Designing a nanobody against Dictyostelium thioredoxin-5

The target is putative thioredoxin-5 from Dictyostelium discoideum: MYKEPKNESEYEAELKNAPVAVVYLTATWCGPCRAIAPVFTNISNAPENSKITFFKVDVDALKKLPVCESLQGVPTFIAYRNGEEQERFSGANKVALENMVKKLL

The starting nanobody, numbered sequentially rather than by an antibody scheme, is: EVQLVESGGGLVQAGGSLRLSCAASGFIFSDYEMGWYRQAPGKQRVVVASIKTDGSTIYANSVKGRFTISRDNAKNTVYLQMNSLKPEDTAVYYCARLERNAQTIRFSWGQGTQVTVSS

The two are predicted to dock like this:
């Protein structure tokens, strides 16, 4: 199950409190995002991934976040430990997303 | 160092016209798809129109027949001619440089120009 924070403050507070997180940055006008969205949803619901907090962030809804202001591509996935970015990649790449999640377990 | 500078926005009465311009620098303009997006207050940013390197165009259904995107590669400029304007066209309009493939859309945004259509 993934979280969709309503605003920048809610996102920042929830990320700070998540020991391990994966953030999916998306936009409504993004075709590749729609292609990977079911994969992200399934991964977020998998019991083996329950220690990971999954976030879905619309880059236009939370546009003032530093991560959104500097972003140059969607979809983008970012892994965090204790609020610190560990890695990121851009693209509707199922294998890369699965590998990112496995590294966090 | 990519710079996109929009101009031509303003206040216009319903039924009126505006022409937006976007001056581009810091890249080889003719190599990139360009687009116009807009964001109304309290809403998400959405596509209005895009124009590919071969000149082909795509329009949102809400503007088709009223808006025309065009490009001048010699001037590194993309335009949006906006005719028959309606109050629902009120938004900040953003110029975008786009790169798309099956996996990603990469983008750079301009600062935006306000268009306000009064009834």
């Amino acid at each position: 199950m993934y979280k969709e924070p309503k605003n920048e403050s809610e996102y920042e507070a929830e990320l700070k409190n998540a020991p391990v997180a994966v953030v999916y940055l998306t936009a409504t006008w993004c075709g590749p995002c729609r292609a990977i969205a079911p994969v992200f949803t399934n991964i977020s619901n998998a019991p083996e991934n329950s220690k990971i907090t999954f976030f879905k962030v619309d880059v236009d809804a939370l546009k003032k976040l530093p991560v959104c202001e500097s972003l140059q591509g969607v979809p983008t996935f970012i892994a965090y430990r204790n609020g610190e970015e560990q890695e990121r990649f851009s693209g509707a790449n199922k294998v890369a997303l699965e590998n990112m999640v496995k590294k966090l377990l | 160092e990519v710079q996109l500078v929009e101009s031509g926005g303003g206040l216009v009465q319903a039924g009126g016209s505006l022409r937006l311009s976007c001056a581009a620098s810091g890249f080889i303009f003719s190599d990139y798809e360009m687009g116009w997006y807009r964001q109304a207050p309290g809403k998400q940013r959405v596509v209005v129109a895009s124009i590919k390197t071969d000149g082909s165009t795509i329009y949102a259904n809400s503007v088709k027949g009223r808006f025309t995107i065009s490009r001048d590669n010699a001037k590194n400029t993309v335009y949006l001619q906006m005719n028959s304007l309606k109050p629902e066209d009120t938004a900040v309009y953003y110029c975008a440089r786009l790169e798309r493939n099956a996996q990603t859309i990469r983008f750079s945004w301009g600062q935006g120009t306000q268009v306000t259509v009064s009834s």

All structures and binding effects here are computed predictions, with no experimental measurement behind them.

What happens in the binder's CDR3 loop with glutamate in place of Gln103 and valine in place of Thr104? The design is slightly more likely to bind, by the model, and becomes the baseline for further edits. Threonine only grazes the target, whereas valine rests against its Gly73 and Gly91. Glycines leave their backbone exposed, which may suit a small nonpolar neighbor. Position 103 keeps its backbone hydrogen bond to target Ala92, and neither edit can be credited alone.

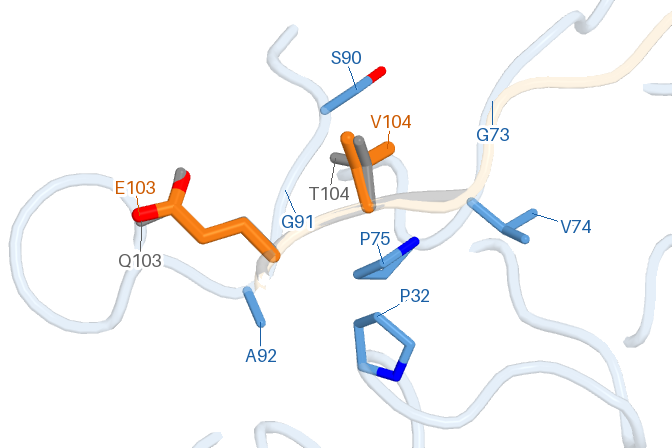
Valine in place of Thr104 and glutamate in place of Gln103, with old side chains gray, new ones orange, and target residues including Gly73, Gly91 and Ala92 blue. Dashes in these pictures mark polar contacts in a single prediction; only those that persist from model to model count as bonds in the text.

What about threonine in place of Ile28 in CDR1, with lysine in place of Arg100, threonine in place of Asn101 and phenylalanine in place of Ile105 in CDR3? This step is expected to enhance affinity slightly, and all four edits are kept. The first three positions have little or no target contact. Phe105 retains isoleucine's packing against target Trp29 and Cys30 and its backbone bond to Val74, but loses Pro32. An aromatic ring may suit the tryptophan, though binder Tyr94 also gains a hydrogen bond to target Lys63.

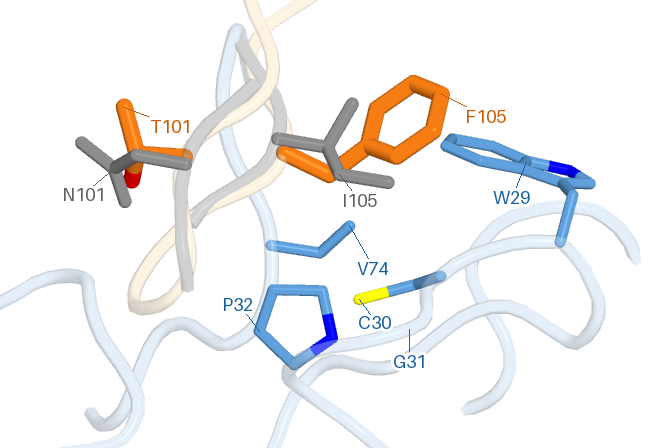
Phenylalanine in place of Ile105 and threonine in place of Asn101, with target Trp29, Cys30 and Pro32.

How does methionine in place of Val104 fare? It is expected to reduce affinity, so valine stays. Contact moves from target Gly73 to Ser90 and Gly91. In the binder's framework, Gln39 and Tyr94 lose their hydrogen bonds to target Lys63, and Gln39 bonds to the Asp60 backbone instead. The longer side chain may alter how the whole nanobody sits.

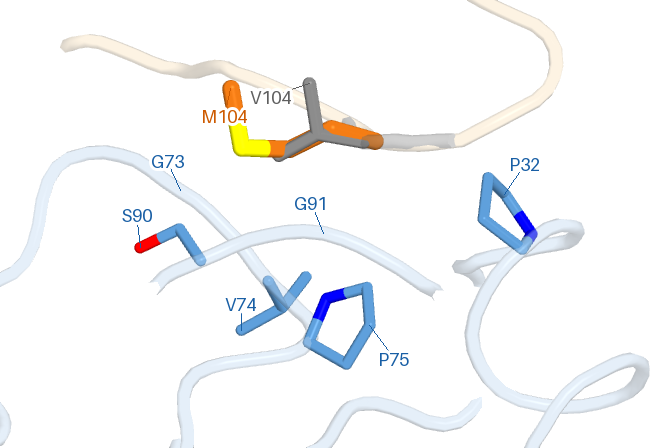
Methionine in place of Val104, with target Gly73, Ser90 and Gly91.

What follows from tryptophan in place of Glu103, glutamine in place of Val104, threonine in place of Phe107 and leucine in place of Ser108? By the model, this design is far less likely to bind, and the baseline stands. Its placement is too uncertain to read new contacts. The edits remove a ring that lay against target Trp29 and the stretch from Leu71 to Val74, a plausible cause, but any of the four could contribute.

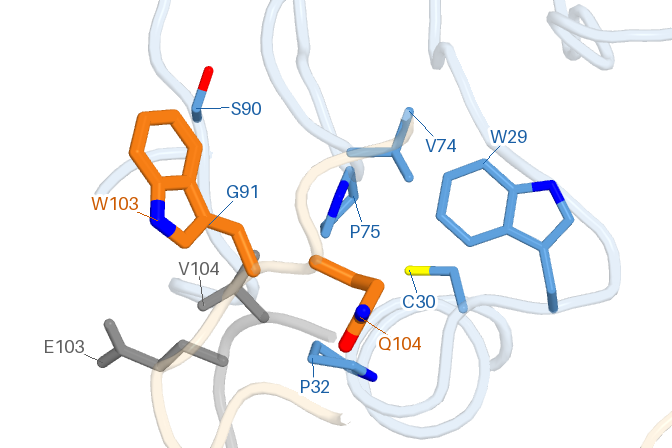
Glutamine in place of Val104 and tryptophan in place of Glu103, with the old binder overlaid on the new pose near target Trp29, Pro32 and Gly91.

And methionine in place of Glu103 with alanine in place of Phe107? The pair is expected to reduce affinity greatly and is dropped. Both backbone bonds, to target Ala92 and Gln72, survive, and methionine adds packing against Ala92 and Asn93. Alanine, however, loses all the packing of the ring, and binder Tyr94 releases target Lys63. Backbone pairing seems insufficient without a side chain covering this surface.

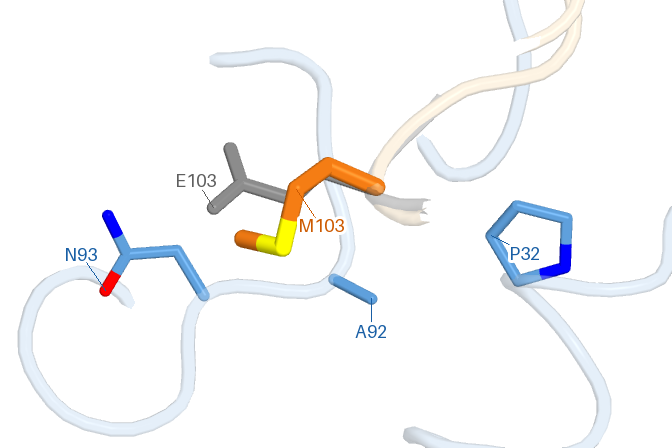
Methionine in place of Glu103, with target Pro32, Ala92 and Asn93.

What if CDR3 takes leucine in place of Val104, aspartate in place of Phe105, tyrosine in place of Arg106 and valine in place of Phe107? The model makes binding less likely, and the baseline holds. The binder shifts, so that Val107 takes over the backbone bond to target Val74 and meets Trp29 and Pro32. Tyr106 lies along target Gln72 to Val74, and Leu104 reaches target Asn93, but the bonds to Ala92 and Lys63 disappear. Asp105 hardly engages, perhaps because a charge is poorly suited to the nonpolar site phenylalanine occupied.

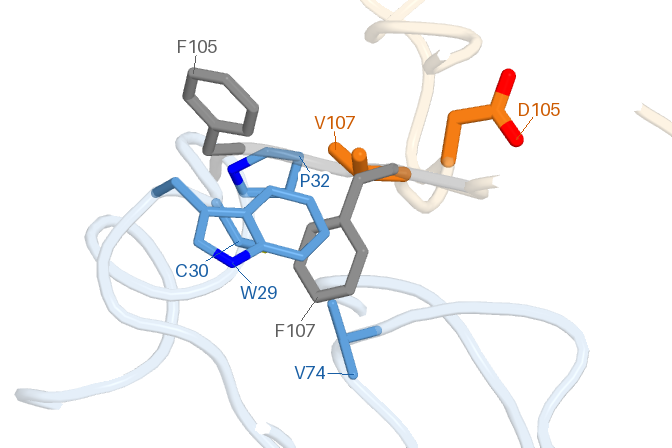
Valine in place of Phe107 and aspartate in place of Phe105, with the old binder overlaid on the new pose near target Trp29, Pro32 and Val74.

In CDR2, what comes of isoleucine in place of Ser56, isoleucine in place of Thr57 and lysine in place of Ile58? Together they are expected to enhance affinity slightly, and they join the baseline. None of these positions has lasting contact with the target before or after, so the contacts do not explain the gain.

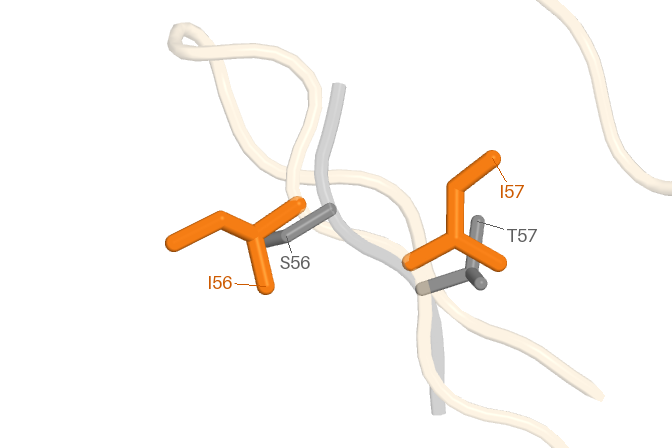
Isoleucine in place of both Ser56 and Thr57, with no target residue near enough to draw.

What is the effect of alanine in place of Thr53, isoleucine in place of Ala102, threonine in place of Val104 and isoleucine in place of Phe105? The design is about as likely to bind, by the model, and the baseline is unchanged. Thr104 gives up packing against target Gly73 and Gly91, while Ile105 regains target Pro32 and binder Glu103 picks up Gly91. These changes may offset one another. Position 53 in CDR2 stays out of contact, and 102 only brushes the target.

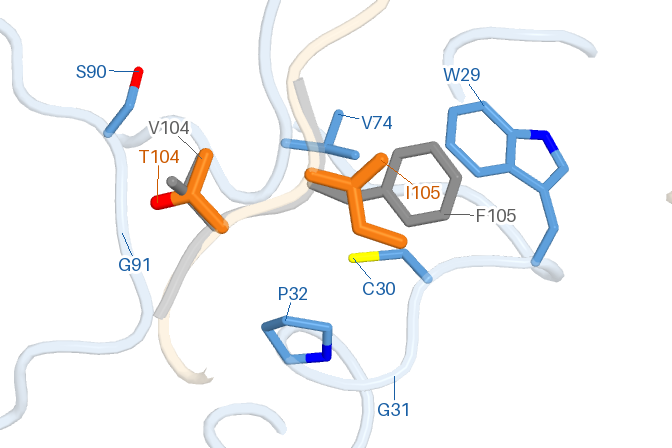
Isoleucine in place of Phe105 and threonine in place of Val104, with target Trp29, Pro32 and Gly91.

How about serine in place of Thr101, glutamine in place of Glu103, glycine in place of Val104 and isoleucine in place of Phe105? This step is expected to reduce affinity sharply and is discarded. No reliable bound arrangement emerges. Since Gln103 and Ile105 both belong to the starting interface, suspicion falls on glycine, which removes the side chain facing target Gly73 and Gly91 and may loosen the loop. Its effect is not isolated, however.

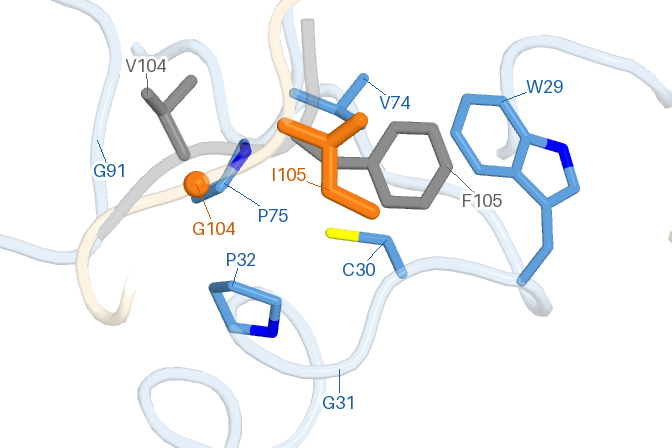
Isoleucine in place of Phe105 and glycine in place of Val104, with target Trp29, Val74 and Gly91.

Where do isoleucine in place of Ala102, isoleucine in place of Val104 and valine in place of Phe105 lead? Predicted affinity is about the same, and the edits are not kept. Ile104 holds target Gly73 and trades Gly91 for Ser90. Val105 keeps target Trp29, Cys30 and the Val74 bond while adding Pro32, which binder position 102 still only skims. Branched nonpolar side chains appear tolerated in this combination.

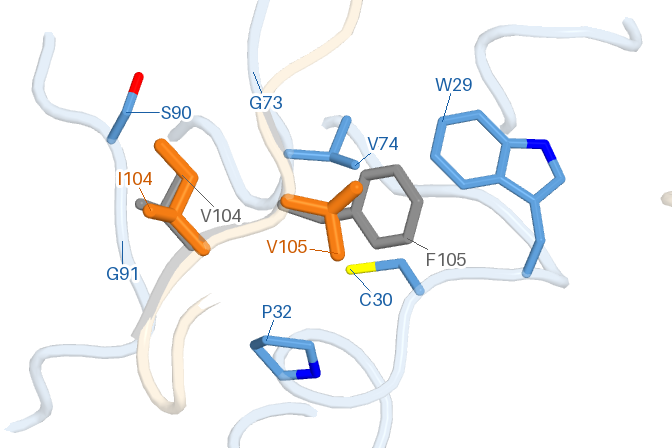
Valine in place of Phe105 and isoleucine in place of Val104, with target Trp29, Pro32, Gly73 and Ser90.

What does asparagine in place of Arg106 do? It leaves the design less likely to bind, by the model, so arginine remains. Arginine lightly touches target Gln72, Gly73 and Ser90, and asparagine only the first two. So small a difference explains little, although arginine's length or charge may matter.

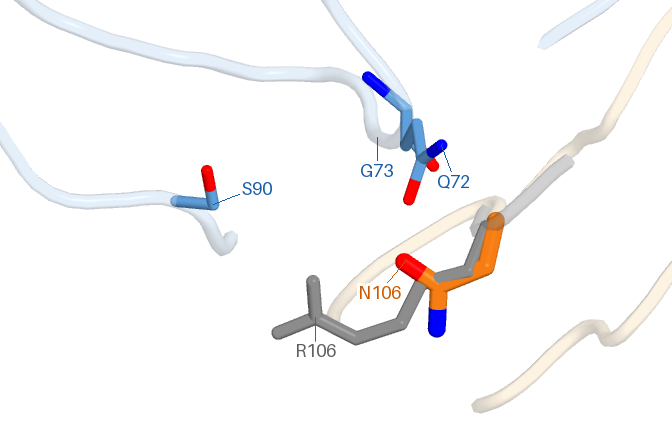
Asparagine in place of Arg106, with target Gln72, Gly73 and Ser90.

And arginine in place of Glu99, earlier in CDR3? This edit is expected to enhance affinity and enters the baseline. Neither residue makes steady contact with the target. Reversing the charge might affect loop shape or longer-range electrostatics, but the contacts offer no explanation.

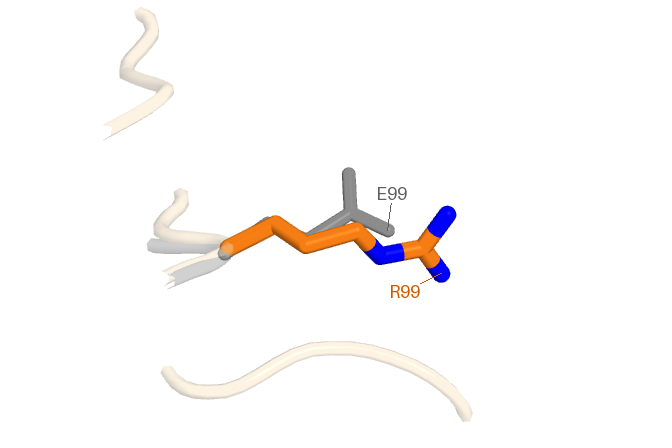
Arginine in place of Glu99, with no target residue near enough to draw.

What results from methionine in place of Phe105 and leucine in place of Phe107? Binding becomes far less likely, by the model, and both phenylalanines stay. The edited binder cannot be placed with confidence. Both original rings lie against target Trp29 and both replacements are nonpolar, which suggests that shape or aromatic character matters beyond hydrophobicity.

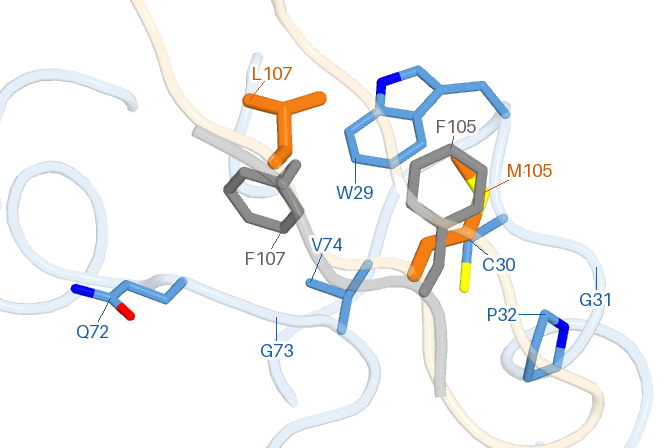
Methionine in place of Phe105 and leucine in place of Phe107, with target Trp29, Cys30, Gln72 and Val74.

How does the design respond to threonine in place of Ile57 and isoleucine in place of Phe105? The pair is expected to reduce affinity and is not adopted. Position 57 remains off the interface, while Ile105 keeps the ring's partners and adds target Pro32. Framework contacts rearrange, with binder Arg45 losing a backbone hydrogen bond to target Asp60 as others form. These mixed changes do not show which edit is responsible.

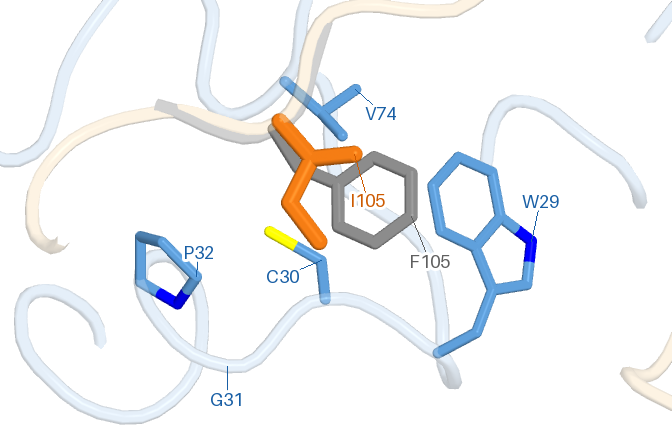
Isoleucine in place of Phe105, with target Trp29, Cys30, Pro32 and Val74.

The best design overall is the baseline that gains Arg99, far more likely to bind than the starting nanobody, by the model: EVQLVESGGGLVQAGGSLRLSCAASGFTFSDYEMGWYRQAPGKQRVVVASIKTDGIIKYANSVKGRFTISRDNAKNTVYLQMNSLKPEDTAVYYCARLRKTAEVFRFSWGQGTQVTVSS

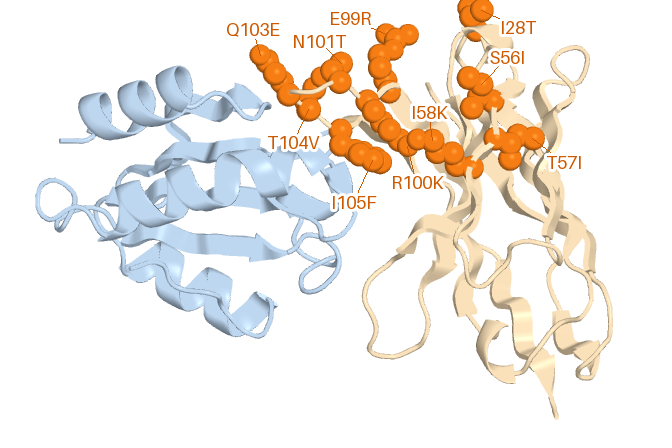
The whole final complex, with the target pale blue, the binder pale orange, and side chains that differ from the start as orange spheres.

What, then, does this target want? The predictions favor a CDR3 whose backbone at 103, 105 and 107 pairs with target Ala92, Val74 and Gln72, respectively. They favor phenylalanine at 107, covering target Trp29 and Leu71 to Val74. Every step replacing it lowers predicted affinity, though always alongside other edits. Binder position 105 suits a nonpolar residue, with phenylalanine retained and isoleucine or valine tolerated in some combinations, while 104 suits a compact branched residue such as valine.

In the framework, Tyr37 and Trp109 also meet target Trp29, Arg45 forms a salt bridge with target Asp60, and Gln39 and Tyr94 hydrogen-bond to target Lys63. The predictions favor arginine at binder positions 99 and 106 despite little direct contact. They argue against methionine at 104 and asparagine at 106 and, less certainly because other edits accompany them, against glycine at 104 and aspartate at 105.